Side-chain swaps in a nanobody against bacterial acetyl-CoA carboxylase

The surface this nanobody covered on its target, a bacterial acetyl-CoA carboxylase sequence that may represent just one domain, was a methionine-rich patch of strands and loops with acidic residues nearby. All structures and outcomes here were computed, and every statement about binding comes from a prediction of interface quality, not a measurement.

Target: MATVKASMAGTVWKIVVAEGEQVTAGQDVAILESMKMEIPIAAEEDGVVTKIIANEGDFINVDDDILEIE

Starting nanobody: EVQLVESGGGVVQPGGSLRLSCAASGSTFTIKFAAWYRQAPGKQRELVALIASDGNSGSADSVKGRFTISRVNAKDTVYLQMNSLRPEDTALYYCYMYVRVSLRVRMYWGQGTLVTVSS

In silico complex, binder last:
Amino acid sequence: MATVKASMAGTVWKIVVAEGEQVTAGQDVAILESMKMEIPIAAEEDGVVTKIIANEGDFINVDDDILEIE
Amino acid sequence: EVQLVESGGGVVQPGGSLRLSCAASGSTFTIKFAAWYRQAPGKQRELVALIASDGNSGSADSVKGRFTISRVNAKDTVYLQMNSLRPEDTALYYCYMYVRVSLRVRMYWGQGTLVTVSS
Repeated sequence: MATVKASMAGTVWKIVVAEGEQVTAGQDVAILESMKMEIPIAAEEDGVVTKIIANEGDFINVDDDILEIE
Repeated sequence: EVQLVESGGGVVQPGGSLRLSCAASGSTFTIKFAAWYRQAPGKQRELVALIASDGNSGSADSVKGRFTISRVNAKDTVYLQMNSLRPEDTALYYCYMYVRVSLRVRMYWGQGTLVTVSS
């Protein structure tokens, strides 16, 4: 199991994957907005999204959990 | 492996200026984002400024117009120019980089450089 974490403090702009979806290492799974910039967040490992922890519109801090993969 | 080395902190009078430097070194890597965070005593760490790989940059409202982040691609070095410093800017300043190494992304932090603004 791997956890995808926020790279920057900001607002969750989009979660671009769904629970049950297969992802590959390097694939963007979320986009944050910080200082009016879109910040793509990528999965580090191949796997299946098992849980989405952060929701669109949420404020999030660096290292907060966004979602879990297999 | 990537290592971040920070420098440029020190003691400065209000209204003064400092330039922080953060040099990244290591294996082949691509910096996706670089940033400066700071942490004052008794406060949570806060994002101060960030710069994307395309050169787009931004800063927190509390430092807008006073702090400028910049990047020198040839040296993998990121700077924070701090002007018009105030006592409330006193903090430990951390360099941060969100880096791609092959197909993986990694987060790297420096050890921090102390900035003290006092009269």

Numbering is sequential along each chain, with no antibody scheme applied. At the start, binder F33, A35, Y37, L47, L50 and Y96 surrounded target M8, while binder Y96, Y98 and M107 lay against target S7. Each candidate was made from, and compared with, the best design so far, called the baseline. Swaps always refer to the binder.

1. Y96F, Y98F and M107V, all in CDR3, lowered predicted affinity. All three original residues had touched target S7, and Y96 had hydrogen-bonded to its backbone. The candidate had no reliable docking position. Losing the tyrosine hydroxyls may have mattered, but so may the shorter side chain at 107.

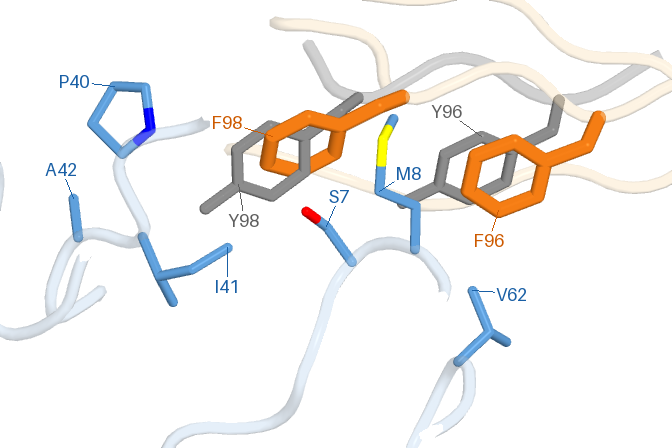
Y96F and Y98F near target S7, M8 and A42, with old side chains gray, new ones orange and target residues blue. Here and below, any dashes link polar atoms that lie close in one sampled model; some don't hold up in repeat predictions, and the text doesn't count them.

2. With V105P in CDR3, predicted affinity rose sharply. Valine had touched only target E44, whereas proline lay along A42, A43 and E44. Elsewhere, binder R100 gained a salt bridge to target D28, and binder F33 left target M8. Proline restricts the backbone, so it may have held the loop in a shape that suited this edge of the site. This became the baseline.

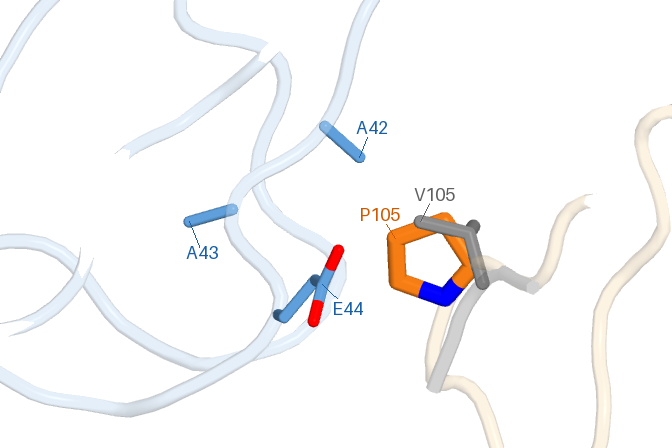
V105P beside target A42, A43 and E44.

3. The CDR2 pair L50V and G58N was less likely to bind, by the model. Leucine had covered target M8, S34 and M37; valine touched M8 and M35. Asparagine added a hydrogen bond to the M35 backbone, which glycine had only grazed, and binder R104 paired with target E45. However, binder Y37 and Y96 lost target M8, a loss the new polar contacts may not have covered.

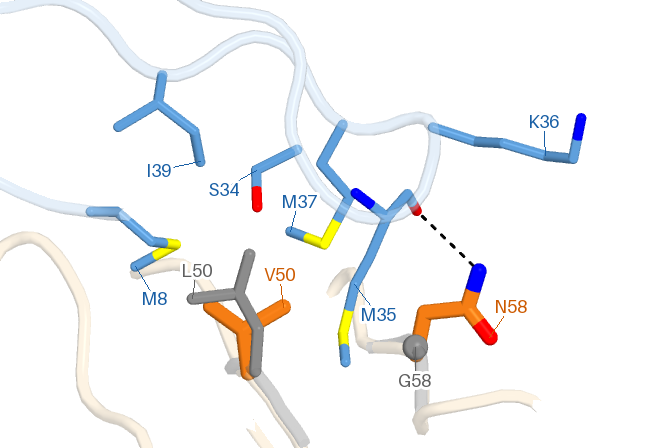
L50V and G58N near target M8, S34, M35 and M37.

4. L50V alone also made predicted affinity fall. Valine again traded target S34 and M37 for M35, and binder Y37, L47 and Y96 all lost target M8, although binder F33 regained it. In this baseline, shortening the side chain seemed to loosen the whole cluster around that methionine.

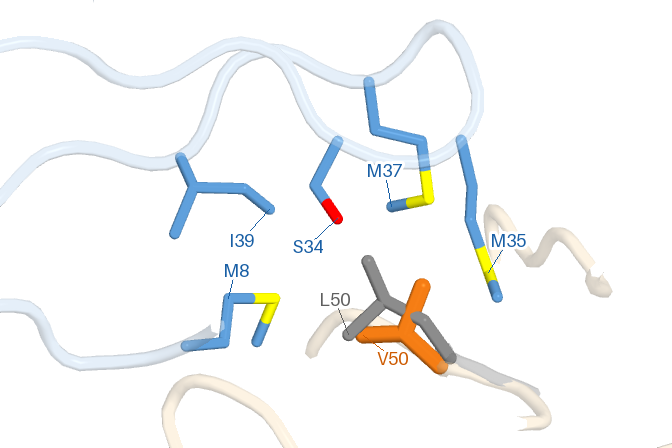
L50V among target M8, S34, M35 and M37.

5. L50K in CDR2 and P105T in CDR3 together cut predicted affinity steeply, and the model could not place the binder with confidence. Lysine brought a charge to a position that had faced target M8 and M37, while threonine removed the proline ring that had rested on A42 to E44. Either could have been responsible.

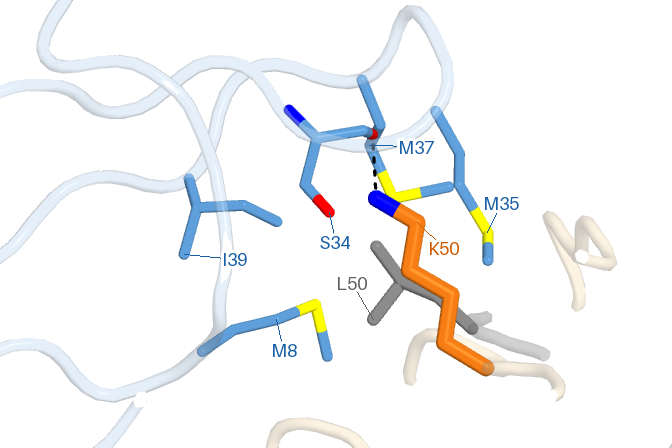
L50K near target M8, M35 and M37.

6. Y98S in CDR3 left the binder far less likely to bind, by the model. In the baseline, tyrosine both leaned on target S7 and hydrogen-bonded to the A42 backbone; with serine, no dependable pose emerged. Serine keeps a hydroxyl, but presumably had neither the reach nor the ring surface to do the same job.

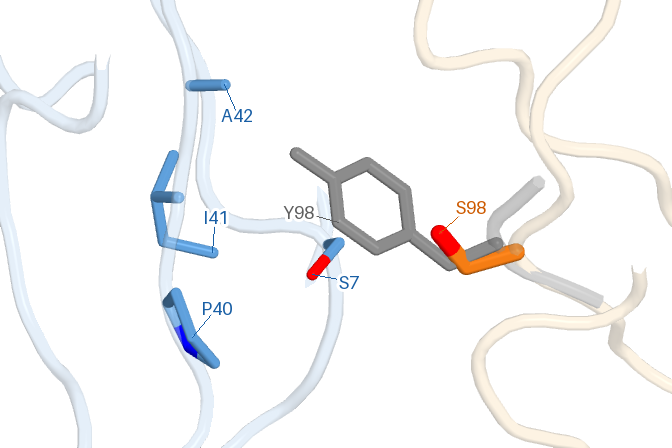
Y98S near target S7, P40, I41 and A42.

7. F33D in CDR1, G58N in CDR2 and L103N in CDR3 brought a large fall in predicted affinity, leaving the pose uncertain. Binder G58 and L103 had hardly met the target, but F33 had sat on target I39 and P40. A carboxylate against that nonpolar surface was a likely suspect, though it was not tested alone.

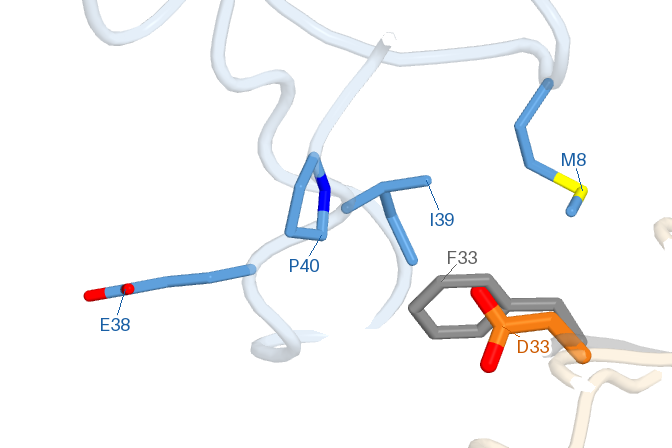
F33D near target M8, I39 and P40, with the variant laid onto the earlier design's pose.

8. Under L103N alone, predicted affinity stayed about level, and the baseline was kept. Leucine had brushed target G26, and asparagine brushed A25 and G26. This peripheral position apparently tolerated a polar residue, suggesting that the previous candidate's trouble lay in its other swaps.

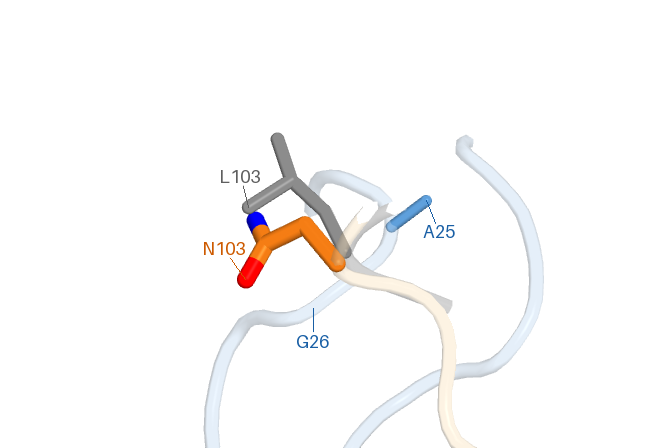
L103N beside target A25 and G26.

9. Combining F33L with G58N reduced predicted affinity. Leucine kept target I39 but exchanged P40 for M8, and asparagine again bonded to the M35 backbone. Binder Y37 and Y96 lost target M8, as in candidate 3. The missing aromatic ring may have contributed, but its effect could not be separated from that of G58N.

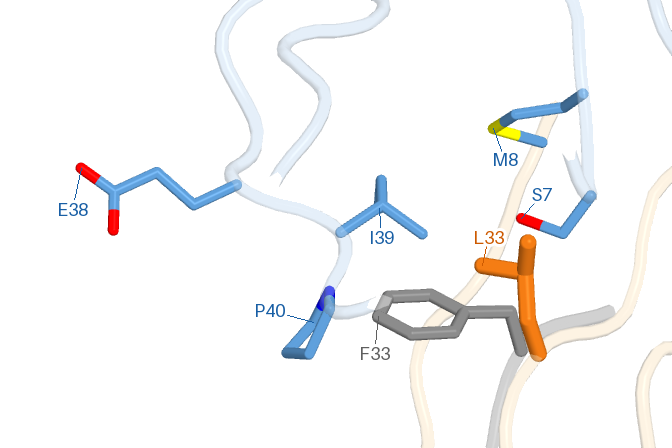
F33L near target M8, I39 and P40.

10. P105W was less likely to bind than the baseline, by the model. Despite its size, tryptophan touched only target E44, giving up A42 and A43. Binder M107 gained target V62 and D63, but binder Y98 lost its bond to the A42 backbone. Shape therefore seemed to matter more than bulk at 105.

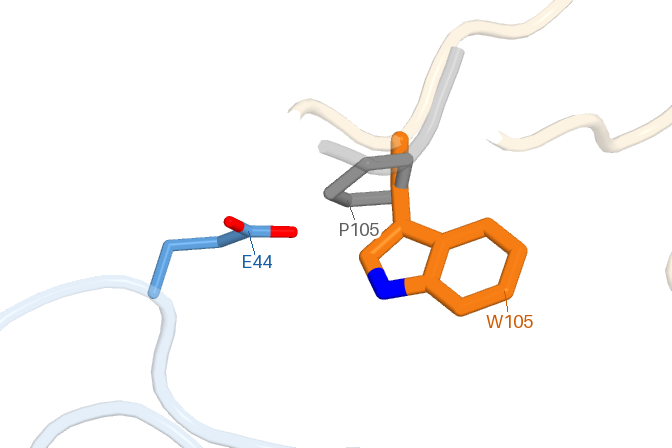
P105W beside target E44, with the old binder laid onto the new pose.

11. N56R in CDR2, with Y96H and M107R in CDR3, raised predicted affinity. R107 kept methionine's contacts with target K5 and S7 and added salt bridges to E44 and D63. H96 touched target S7 and V62 without tyrosine's backbone bond, and R56 stayed on target M37. Binder W109 gained a hydrogen bond to D63, while the R100 bridge to target D28 disappeared. Charge pairing at 107 was a plausible source of the gain, although no swap was isolated. All three entered the baseline.

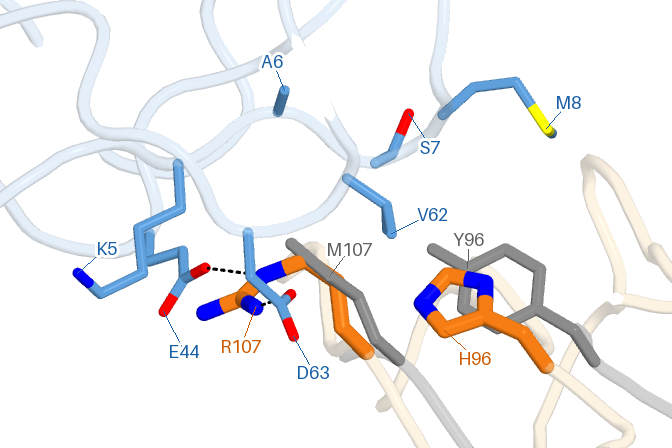
M107R and Y96H near target K5, S7, E44, V62 and D63.

12. After R106T and R107F in CDR3, predicted affinity dropped a long way. R106 had only skimmed target E44, and threonine made no lasting contact. Phenylalanine at 107 retained target S7 but lost K5 and the salt bridges to E44 and D63. That supported a need for positive charge here, although the two arginines were removed together.

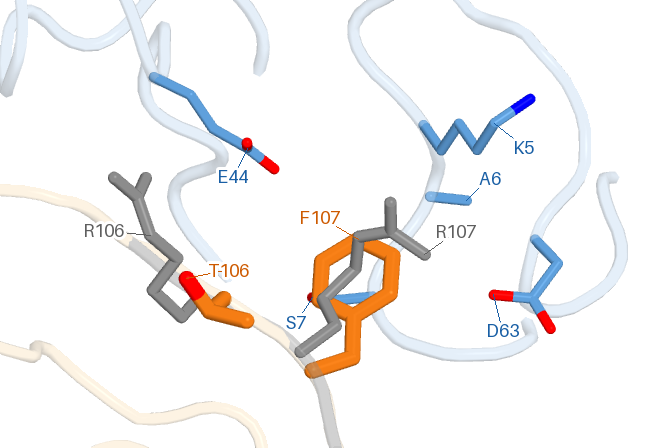
R107F and R106T near target K5, S7, E44 and D63.

13. L50I in CDR2, plus Y98T and R104W in CDR3, made the binder much less likely to bind, by the model. Isoleucine kept the target methionines but lost S34. Threonine lost tyrosine's bond to the target A42 backbone, and tryptophan lost arginine's bond to the E44 backbone. Binder P105 also left target A43, suggesting a weaker hold along that whole stretch.

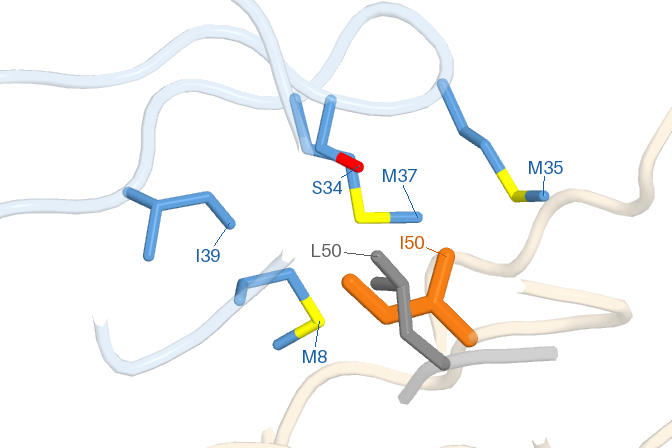
L50I among target M8, S34, M35 and M37.

14. F33I, Y98N and L103N sent predicted affinity down sharply. Isoleucine lost target P40, and N103 made no stable contact. N98 hydrogen-bonded to target S7, including its backbone, instead of A42, while binder H96 lost target S7 and V62. The new bonds apparently could not make up for what went with the aromatic rings.

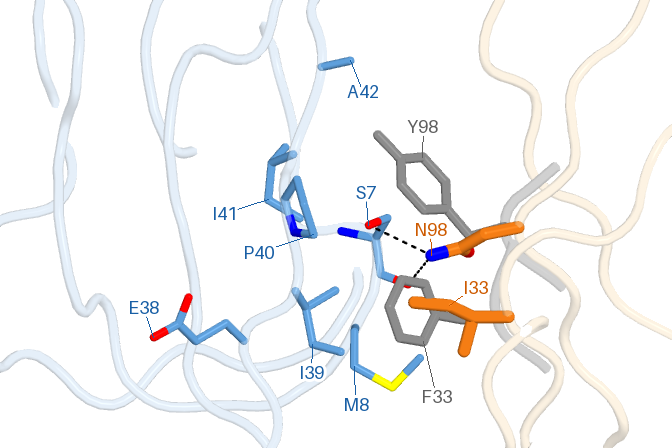
F33I and Y98N near target S7, I39, P40 and A42.

15. L50V, made on the current baseline, left predicted affinity essentially unchanged and was not carried forward. Valine lost target S34 but held M8, M35 and, unlike in candidate 4, M37. Among its binder neighbours, only A35 lost target M8. The cost of a shorter side chain thus seemed to depend on how well the surrounding packing survived.

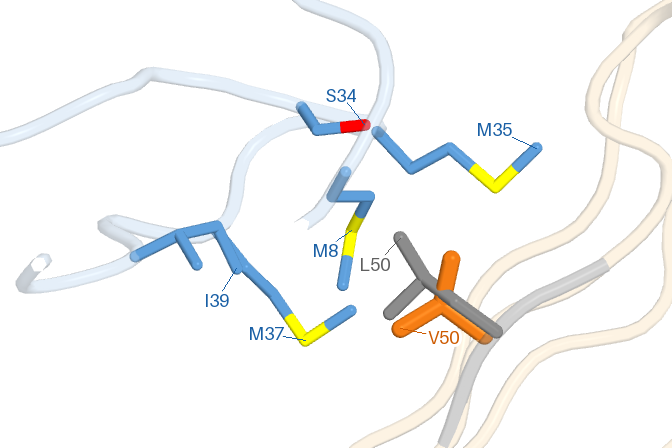
L50V near target M8, S34, M35 and M37.

16. Swapping in R104N in CDR3 caused predicted affinity to fall. Arginine had rested on target A25 and hydrogen-bonded to the E44 backbone, whereas asparagine only grazed A25 and was probably too short to do both. The return of binder R100's salt bridge to target D28 did not compensate.

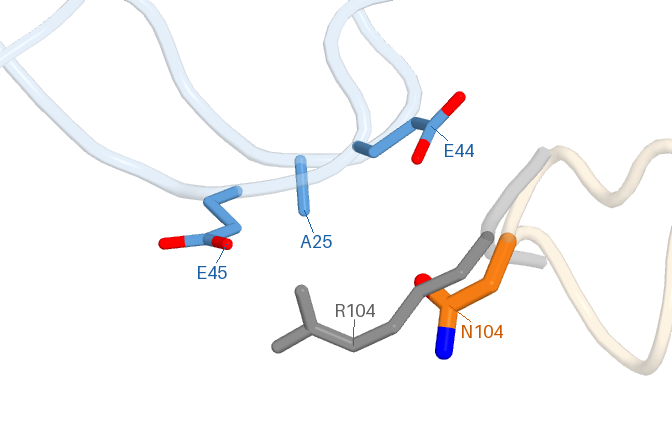
R104N near target A25, E44 and E45.

17. Y98L was far less likely to bind, by the model. Leucine still touched target S7 but had no group with which to bond to the A42 backbone. Binder H96 also lost target V62, and binder R107 lost target K5 and its bridge to E44. Tyrosine may therefore have been positioning its CDR3 neighbours as well.

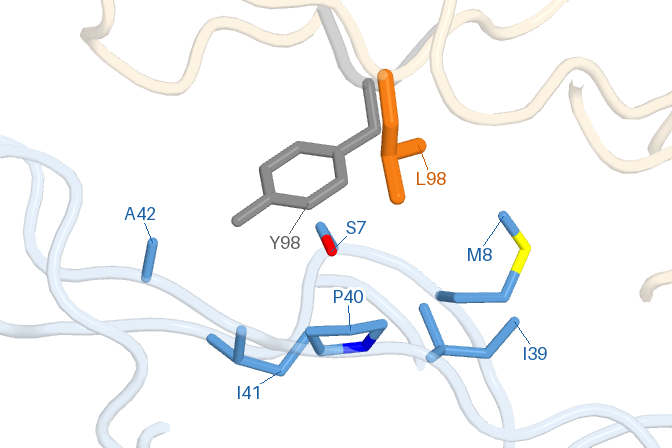
Y98L near target S7, P40, I41 and A42.

18. With F33H in CDR1 and L103Q in CDR3, predicted affinity rose. Histidine kept target M8 and I39, gave up P40, and gained both packing and a hydrogen bond with S7. Glutamine, like leucine, only just reached target G26. The polar ring at 33 was the likelier contributor, though it was not tested alone. Both swaps were kept.

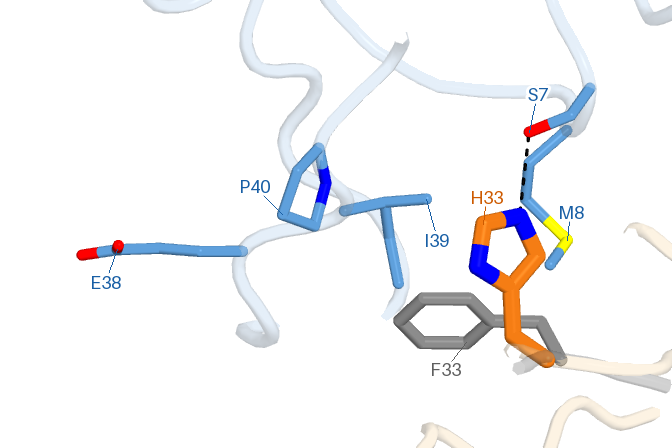
F33H near target S7, M8, I39 and P40.

Candidate 18 was the best overall, carrying F33H, N56R, Y96H, L103Q, V105P and M107R. Its interface was modelled with confidence, and its predicted affinity was far above that of the start.

Final nanobody: EVQLVESGGGVVQPGGSLRLSCAASGSTFTIKHAAWYRQAPGKQRELVALIASDGRSGSADSVKGRFTISRVNAKDTVYLQMNSLRPEDTALYYCHMYVRVSQRPRRYWGQGTLVTVSS

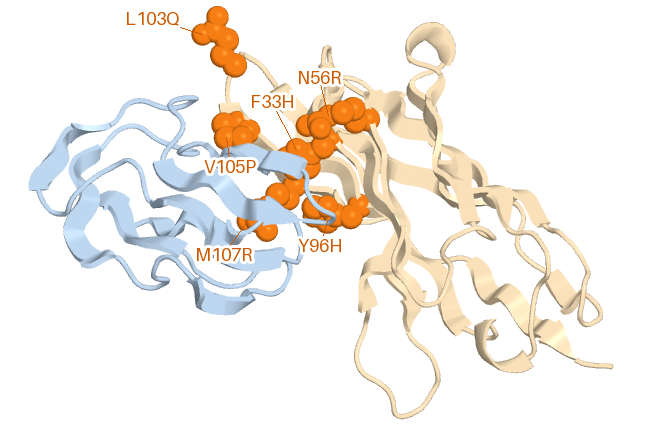
The whole final complex, with the target pale blue, the binder pale orange and side chains that differ from the start as orange spheres.

Overall, the predictions favored a nonpolar cover for target M8, M35 and M37, supplied mainly by binder A35, L47 and L50. Leucine was the safest choice at 50, where valine was tolerated in only one setting. Around target S7 they favored rings able to form hydrogen bonds: histidine at binder 33, histidine or tyrosine at 96, and above all tyrosine at 98, which also reached the target A42 backbone. Along target A42 to E44 and at D63, they favored binder proline at 105, arginine at 104 for its backbone bond, and arginine at 107 for its salt bridges. Position 103 appeared permissive.

The predictions argued against replacing binder Y98, shortening R104 or putting a bulky residue at 105. Less certainly, because these swaps came with others, they also disfavored lysine at 50, acidic or aliphatic residues at 33, asparagine at 58 and an uncharged residue at 107.